Scientist: The surface this nanobody covers is a helical patch of tubulin-specific chaperone A from Harpellales, where charged side chains surround a few greasy ones.

The target is: MKKSAYCKASVLHSPQRSENMSSLRALKIKTGSLSRLIKDKTVYLNEAEEVKEKISKLIEAKADEWDIKKQREILEETLGMLPGCDKRIAIARQDLENLVGTSELEQAKSLLENTAL

The starting binder is: QVQLVESGGGSVQAGGSLRLSCAASGSTDDIYNFGWFRQAPGKEREGVAALRVINGRTYYADSVKGRFTVSLDNAKNTVYLQMNSLKPEDTALYYCAAGIDPSRGLLDESTYDYWGQGTQVTVSA

A model of the two together, with the target as the first chain:
């Protein structure tokens, strides 16, 4: 049962309005976080390709084995960042999915479908 | 929106040193790459040095390797180009650039979305 005192306490700032503004801010934050994490992974993928190309050039030039080994270590380190990126992306994706929850999104979709213009 | 302001240019004799600064303001959290470019009169602008923000890795044109160092002070949102053992062929207008998308080829102009106005470096024989 909702108390009358709670209703009066929320007159200046509707709980529904406050929750909607908080949800909008959280949506923007979580979308930005996911987008940044995807871009970060792209950086590592691009670096891995650059290092692979450098290794190929060193081999073709018959460079010292130490130089090639150093580049292979850099490649291994760069590729090793990818599992962490994938974990963070998965977490951020799940957080965004939880926020977008089917009830509120479905309500918005239903309103759009029922408003013929 | 990112604004970039270069400073530290000037005249120096061959063998001397200069340090360029580039202060970034605005949406600086969106920046993935910083680059330094230069253009001598009548020539195309060329990449000189670049830094990838996420891991601090640096990239240099062959003509400046071992002489120039790019660095970033995240607290000040300022990127630096330390130029040592300067040569007359280093004479150029130096530009700071910032890129907001991950890309390959950090010494390529197409990687960068925002540019400063440039600072002149003149190296006399």

How should I read what follows?

Colleague: Every structure and binding outcome here is computed, not measured. Numbering runs sequentially along each chain, without an antibody scheme.

Scientist: The first round changes binder Tyr59 to Asp, in CDR2. The tyrosine grazes target Glu47 and Glu50. Is this a worse binder?

Colleague: Yes, it is predicted to bind worse. No reliable pose emerges, but an acid beside two glutamates probably meets repulsion.

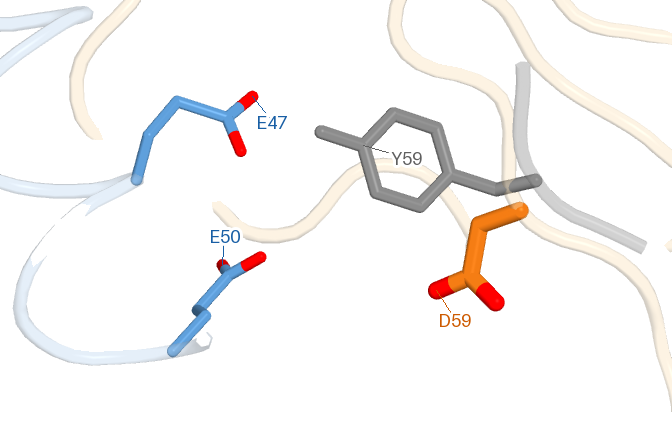
Tyr59 to Asp near target Glu47 and Glu50, with the old side chain gray, the new one orange and target residues blue. The close-ups each come from a single predicted structure, whose polar contacts are dashed; the text counts only contacts that most of the models share.

Scientist: Binder Pro102, in CDR3, rests against target Lys39, Thr42 and Val43. Does Pro102 to Thr keep, gain or lose binding?

Colleague: It is expected to keep it. The pose is uncertain, though a small threonine may fit the same space. Proline stays.

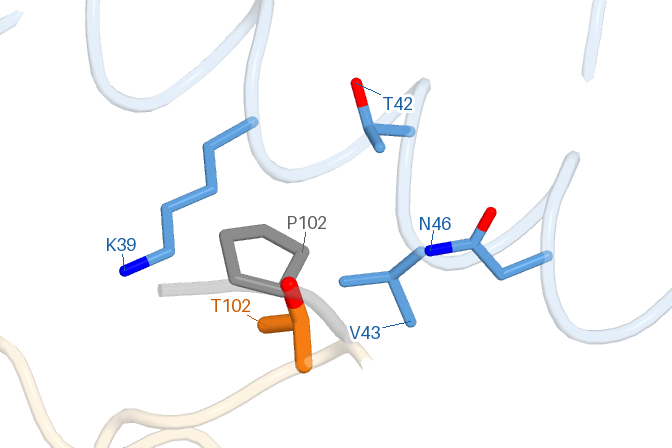
Pro102 to Thr near target Lys39, Thr42, Val43 and Asn46.

Scientist: Binder Glu109, also in CDR3, has no steady target contact. Would Glu109 to Thr raise or lower binding?

Colleague: Neither, by the prediction. Threonine makes no steady contact either, which probably explains it. We keep the starting design.

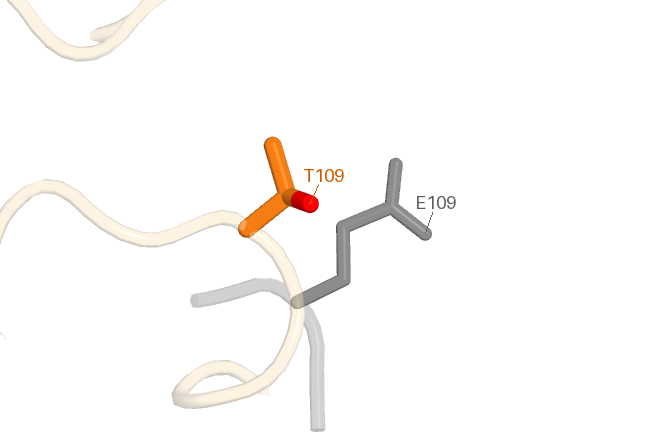
Glu109 to Thr, with no target residue close enough to draw.

Scientist: I only want improvements. Do binder Ile31 to Leu and Tyr32 to Met, in CDR1, qualify together? Ile31 has no stable contact, while Tyr32 hydrogen-bonds to target Arg36 and Asp40 and packs against both, plus Lys39 and Val43.

Colleague: They don't; predicted binding falls, without a dependable pose. Methionine lacks the ring and hydroxyl behind those contacts, a plausible cause, though the substitutions aren't separated.

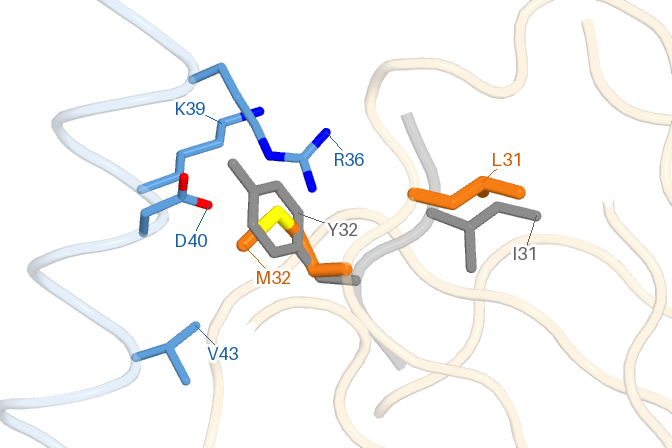
Tyr32 to Met and Ile31 to Leu near target Arg36, Lys39, Asp40 and Val43.

Scientist: Next are binder Arg52 to Gln and Arg104 to Lys. Arg52 lies against target Val43 and Glu47 and salt-bridges Glu50; Arg104 lies against Asn46 and salt-bridges Glu53. Is binding worse?

Colleague: Yes, it is modelled as worse, and the placement is unclear. Glutamine drops a charge and lysine lacks arginine's broad hydrogen-bonding tip, so either could weaken the hold on the glutamates.

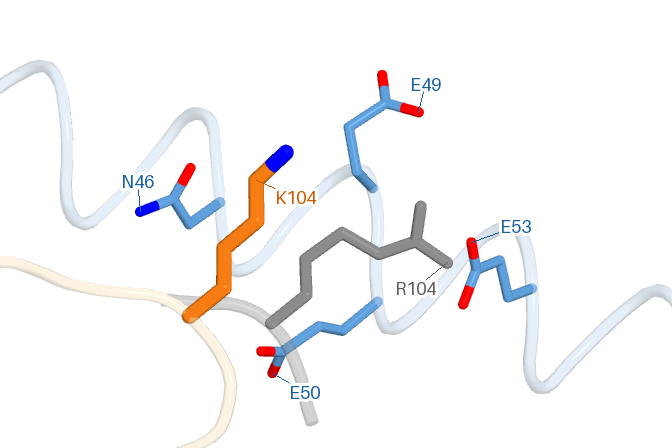
Arg104 to Lys near target Asn46, Glu49, Glu50 and Glu53.

Scientist: What do binder Asn55 to Arg and Ile100 to Leu do to binding? Asn55, in CDR2, hydrogen-bonds to target Glu47, and Ile100, in CDR3, brushes Lys39.

Colleague: A large gain is predicted, making this the best design so far. Arg55 salt-bridges target Glu47, packs against Tyr44 and hydrogen-bonds to Thr78, while Leu100 forms a backbone hydrogen bond with Lys39. Binder Tyr59 settles onto target Glu50, and binder Arg52 leaves target Val43. Arginine's reach and charge seem suited to this acidic spot, but either substitution could contribute.

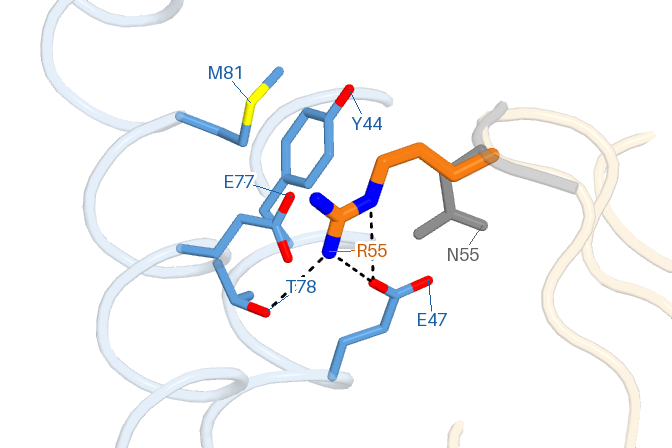
Asn55 to Arg near target Tyr44, Glu47, Glu77, Thr78 and Met81.

Scientist: On that design, would binder Pro102 to Lys raise or lower binding? The proline still sits on target Lys39, Thr42 and Val43.

Colleague: Lower it sharply, the prediction says. There is no trustworthy pose, but a long, positive side chain probably fits poorly beside the target's valine and lysine.

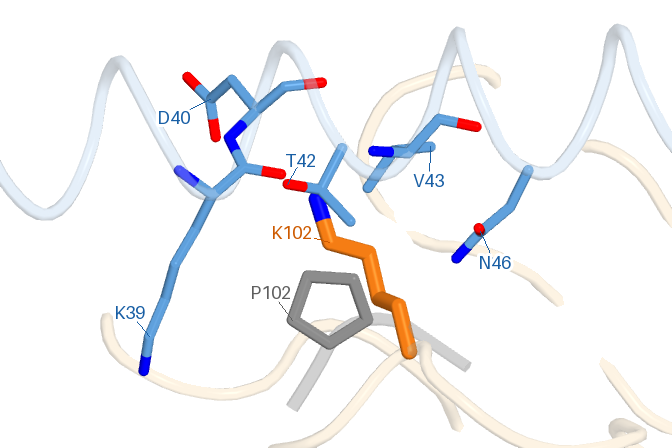
Pro102 to Lys, laid onto the earlier design's pose, near target Lys39, Asp40, Thr42, Val43 and Asn46.

Scientist: Do binder Leu100 to Lys and Pro102 to Leu count as an improvement? They replace the residue whose backbone bonds to target Lys39 and that same packed proline.

Colleague: No; computed binding drops steeply, with no settled pose. Added charge near target Lys39 or added bulk at binder position 102 could be responsible.

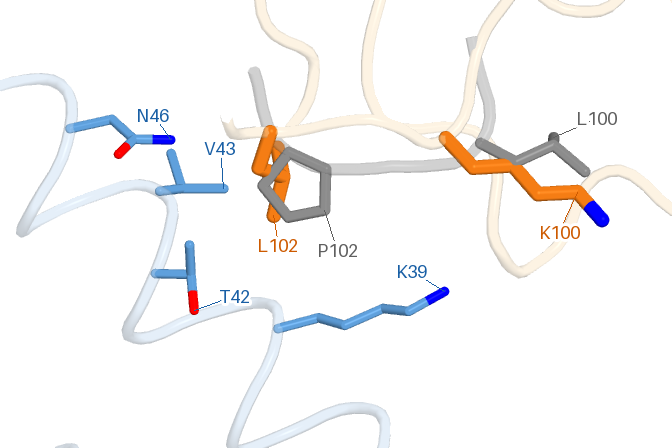
Pro102 to Leu and Leu100 to Lys, laid onto the earlier design's pose, near target Lys39, Thr42, Val43 and Asn46.

Scientist: Now binder Tyr32 to Met comes with Arg104 to Leu. The tyrosine bonds to target Arg36 and Asp40, and the arginine pairs with Glu53. Is this worse than the best design so far?

Colleague: Yes, it is predicted to be far worse. The pose is unresolved, but neither new side chain can make those polar links, so two anchors may go at once.

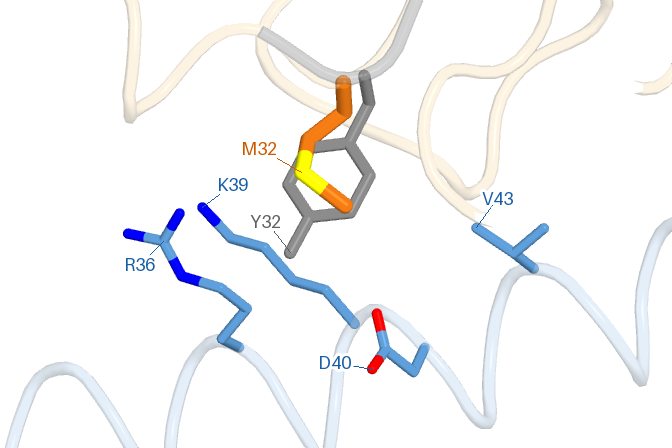
Tyr32 to Met near target Arg36, Lys39, Asp40 and Val43.

Scientist: Binder Ser103, in CDR3, only skims target Asn46. Does Ser103 to Lys keep, gain or lose binding?

Colleague: It is expected to gain, and it carries forward. Lysine also just skims Asn46, while binder Arg55 now packs against target Thr78. Extra positive charge may suit the acidic surface, but the local contacts don't explain the gain.

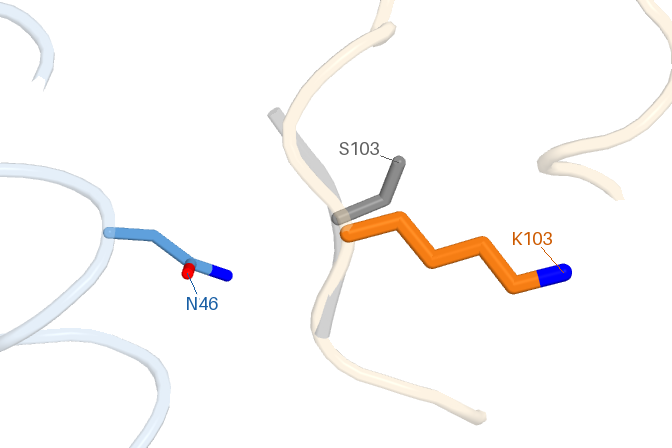
Ser103 to Lys near target Asn46.

Scientist: Which way would binder Tyr32 to Phe move binding? Here the tyrosine hydrogen-bonds to target Asp40 and the Arg36 backbone, and packs against Lys39, Asp40 and Val43.

Colleague: Down, in the prediction. Phenylalanine packs against target Arg36, Lys39 and Val43, but both hydrogen bonds vanish, as does binder Arg55's packing against target Thr78. Since only the hydroxyl is removed, that group appears to matter.

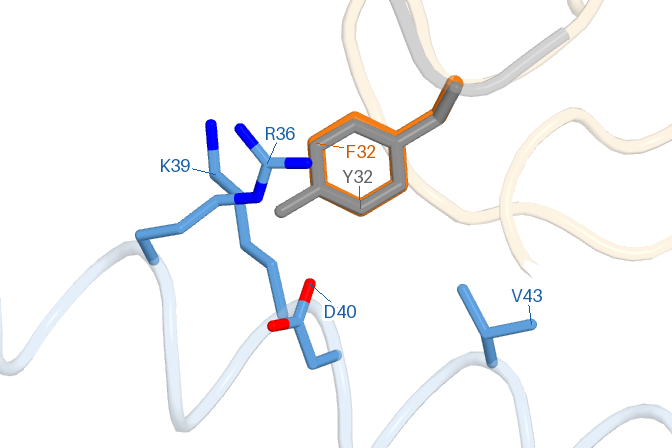
Tyr32 to Phe near target Arg36, Lys39, Asp40 and Val43.

Scientist: Do binder Asp30 to Glu and Ile54 to Leu make the cut? Asp30, in CDR1, salt-bridges target Arg36, and Ile54, in CDR2, covers Asp40, Val43 and Tyr44.

Colleague: They do; predicted binding rises, giving a new best design so far. Glu30 only grazes target Arg36, and Leu54 covers the same residues as before. Leucine may fit more comfortably, but the contacts offer no clear reason, and neither substitution can be credited alone.

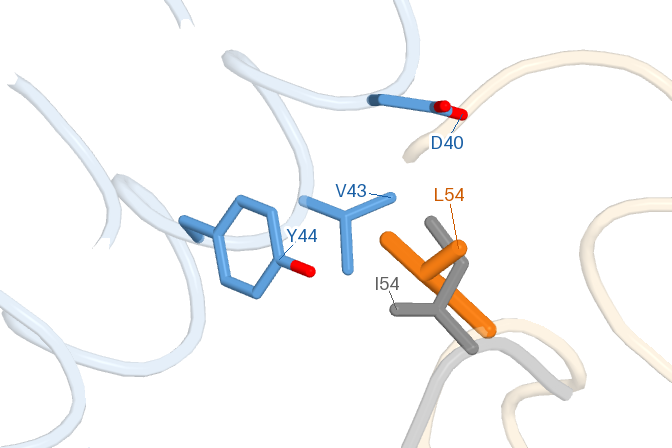
Ile54 to Leu near target Asp40, Val43 and Tyr44.

Scientist: Is the binder worse after its Val53 to Ala and Arg104 to Ala substitutions? Val53 has no steady target contact; Arg104 touches target Asn46 and salt-bridges Glu53.

Colleague: Yes, far worse as modelled, with no convincing pose. Alanine cannot make that salt bridge, though losing the valine might also unsettle CDR2.

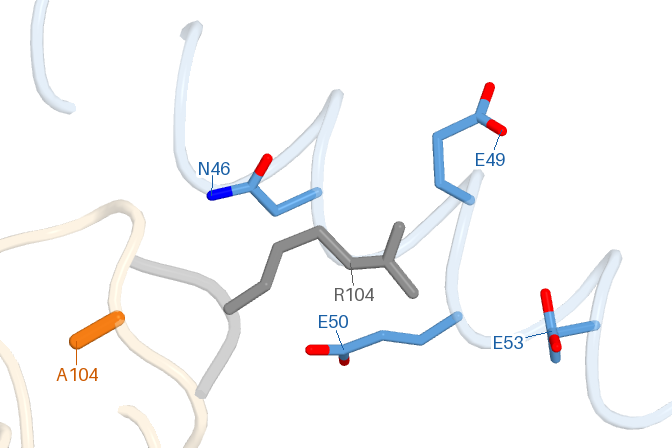
Arg104 to Ala near target Asn46, Glu49, Glu50 and Glu53.

Scientist: Do binder Leu100 to Ala and Pro102 to Ala preserve binding? Leu100's backbone bonds to target Lys39, and Pro102 covers Lys39, Thr42 and Val43.

Colleague: A loss is expected. Ala100 retains the backbone bond, and Ala102 gains one to target Asn46, but packs only against Thr42. Thinner packing or a looser loop may be the cost.

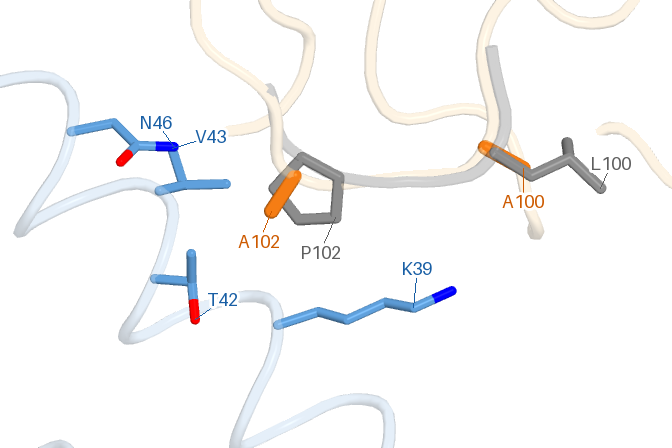
Pro102 to Ala and Leu100 to Ala near target Lys39, Thr42, Val43 and Asn46.

Scientist: From those same contacts, would binder Leu100 to Ile and Pro102 to Ile raise or lower binding?

Colleague: Lower it greatly, by the prediction. Ile102 covers the same target residues as proline, but Ile100 loses steady contact, and binder Asp101 loses its salt bridge to target Lys39. The pair may distort the loop.

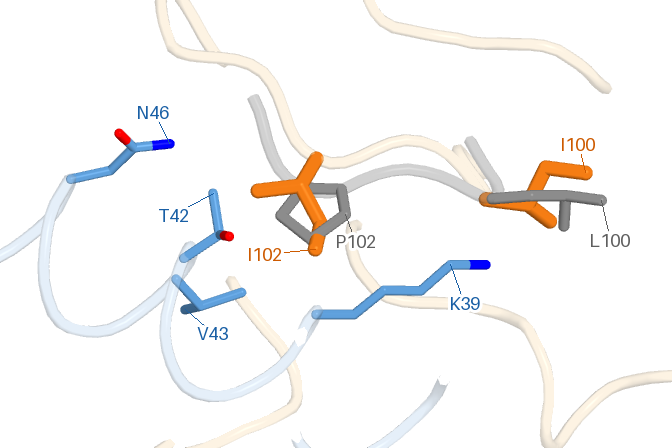
Pro102 to Ile and Leu100 to Ile near target Lys39, Thr42, Val43 and Asn46.

Scientist: Which design is best overall?

Colleague: The one carrying Asp30 to Glu, Ile54 to Leu, Asn55 to Arg, Ile100 to Leu and Ser103 to Lys. It is predicted to bind far better than the start, with a confidently modelled interface.

Its sequence is: QVQLVESGGGSVQAGGSLRLSCAASGSTDEIYNFGWFRQAPGKEREGVAALRVLRGRTYYADSVKGRFTVSLDNAKNTVYLQMNSLKPEDTALYYCAAGLDPKRGLLDESTYDYWGQGTQVTVSA

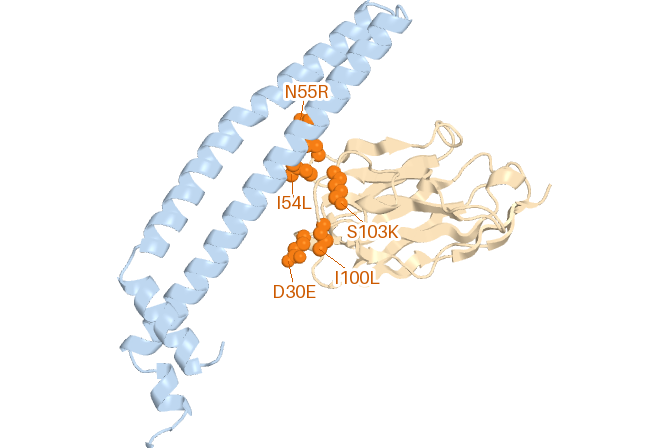
The whole final complex, with the target pale blue, the binder pale orange and side chains that differ from the start as orange spheres.

Scientist: So what does this target want from a binder?

Colleague: The predictions favor binder arginines at 52, 55 and 104, facing target Glu47, Glu50 and Glu53. They favor binder Tyr32, whose hydroxyl reaches target Arg36 and Asp40, and binder Leu54 and Pro102 packed around target Val43. Target Lys39 is held by binder Asp101 and the Leu100 backbone. Binder Lys103 helps for less obvious reasons.

Avoid an acid at binder position 59, lysine at 102 and loss of the Tyr32 hydroxyl. Be wary of replacing binder Arg52 or Arg104, or changing 100 and 102 together, although that evidence comes from paired substitutions.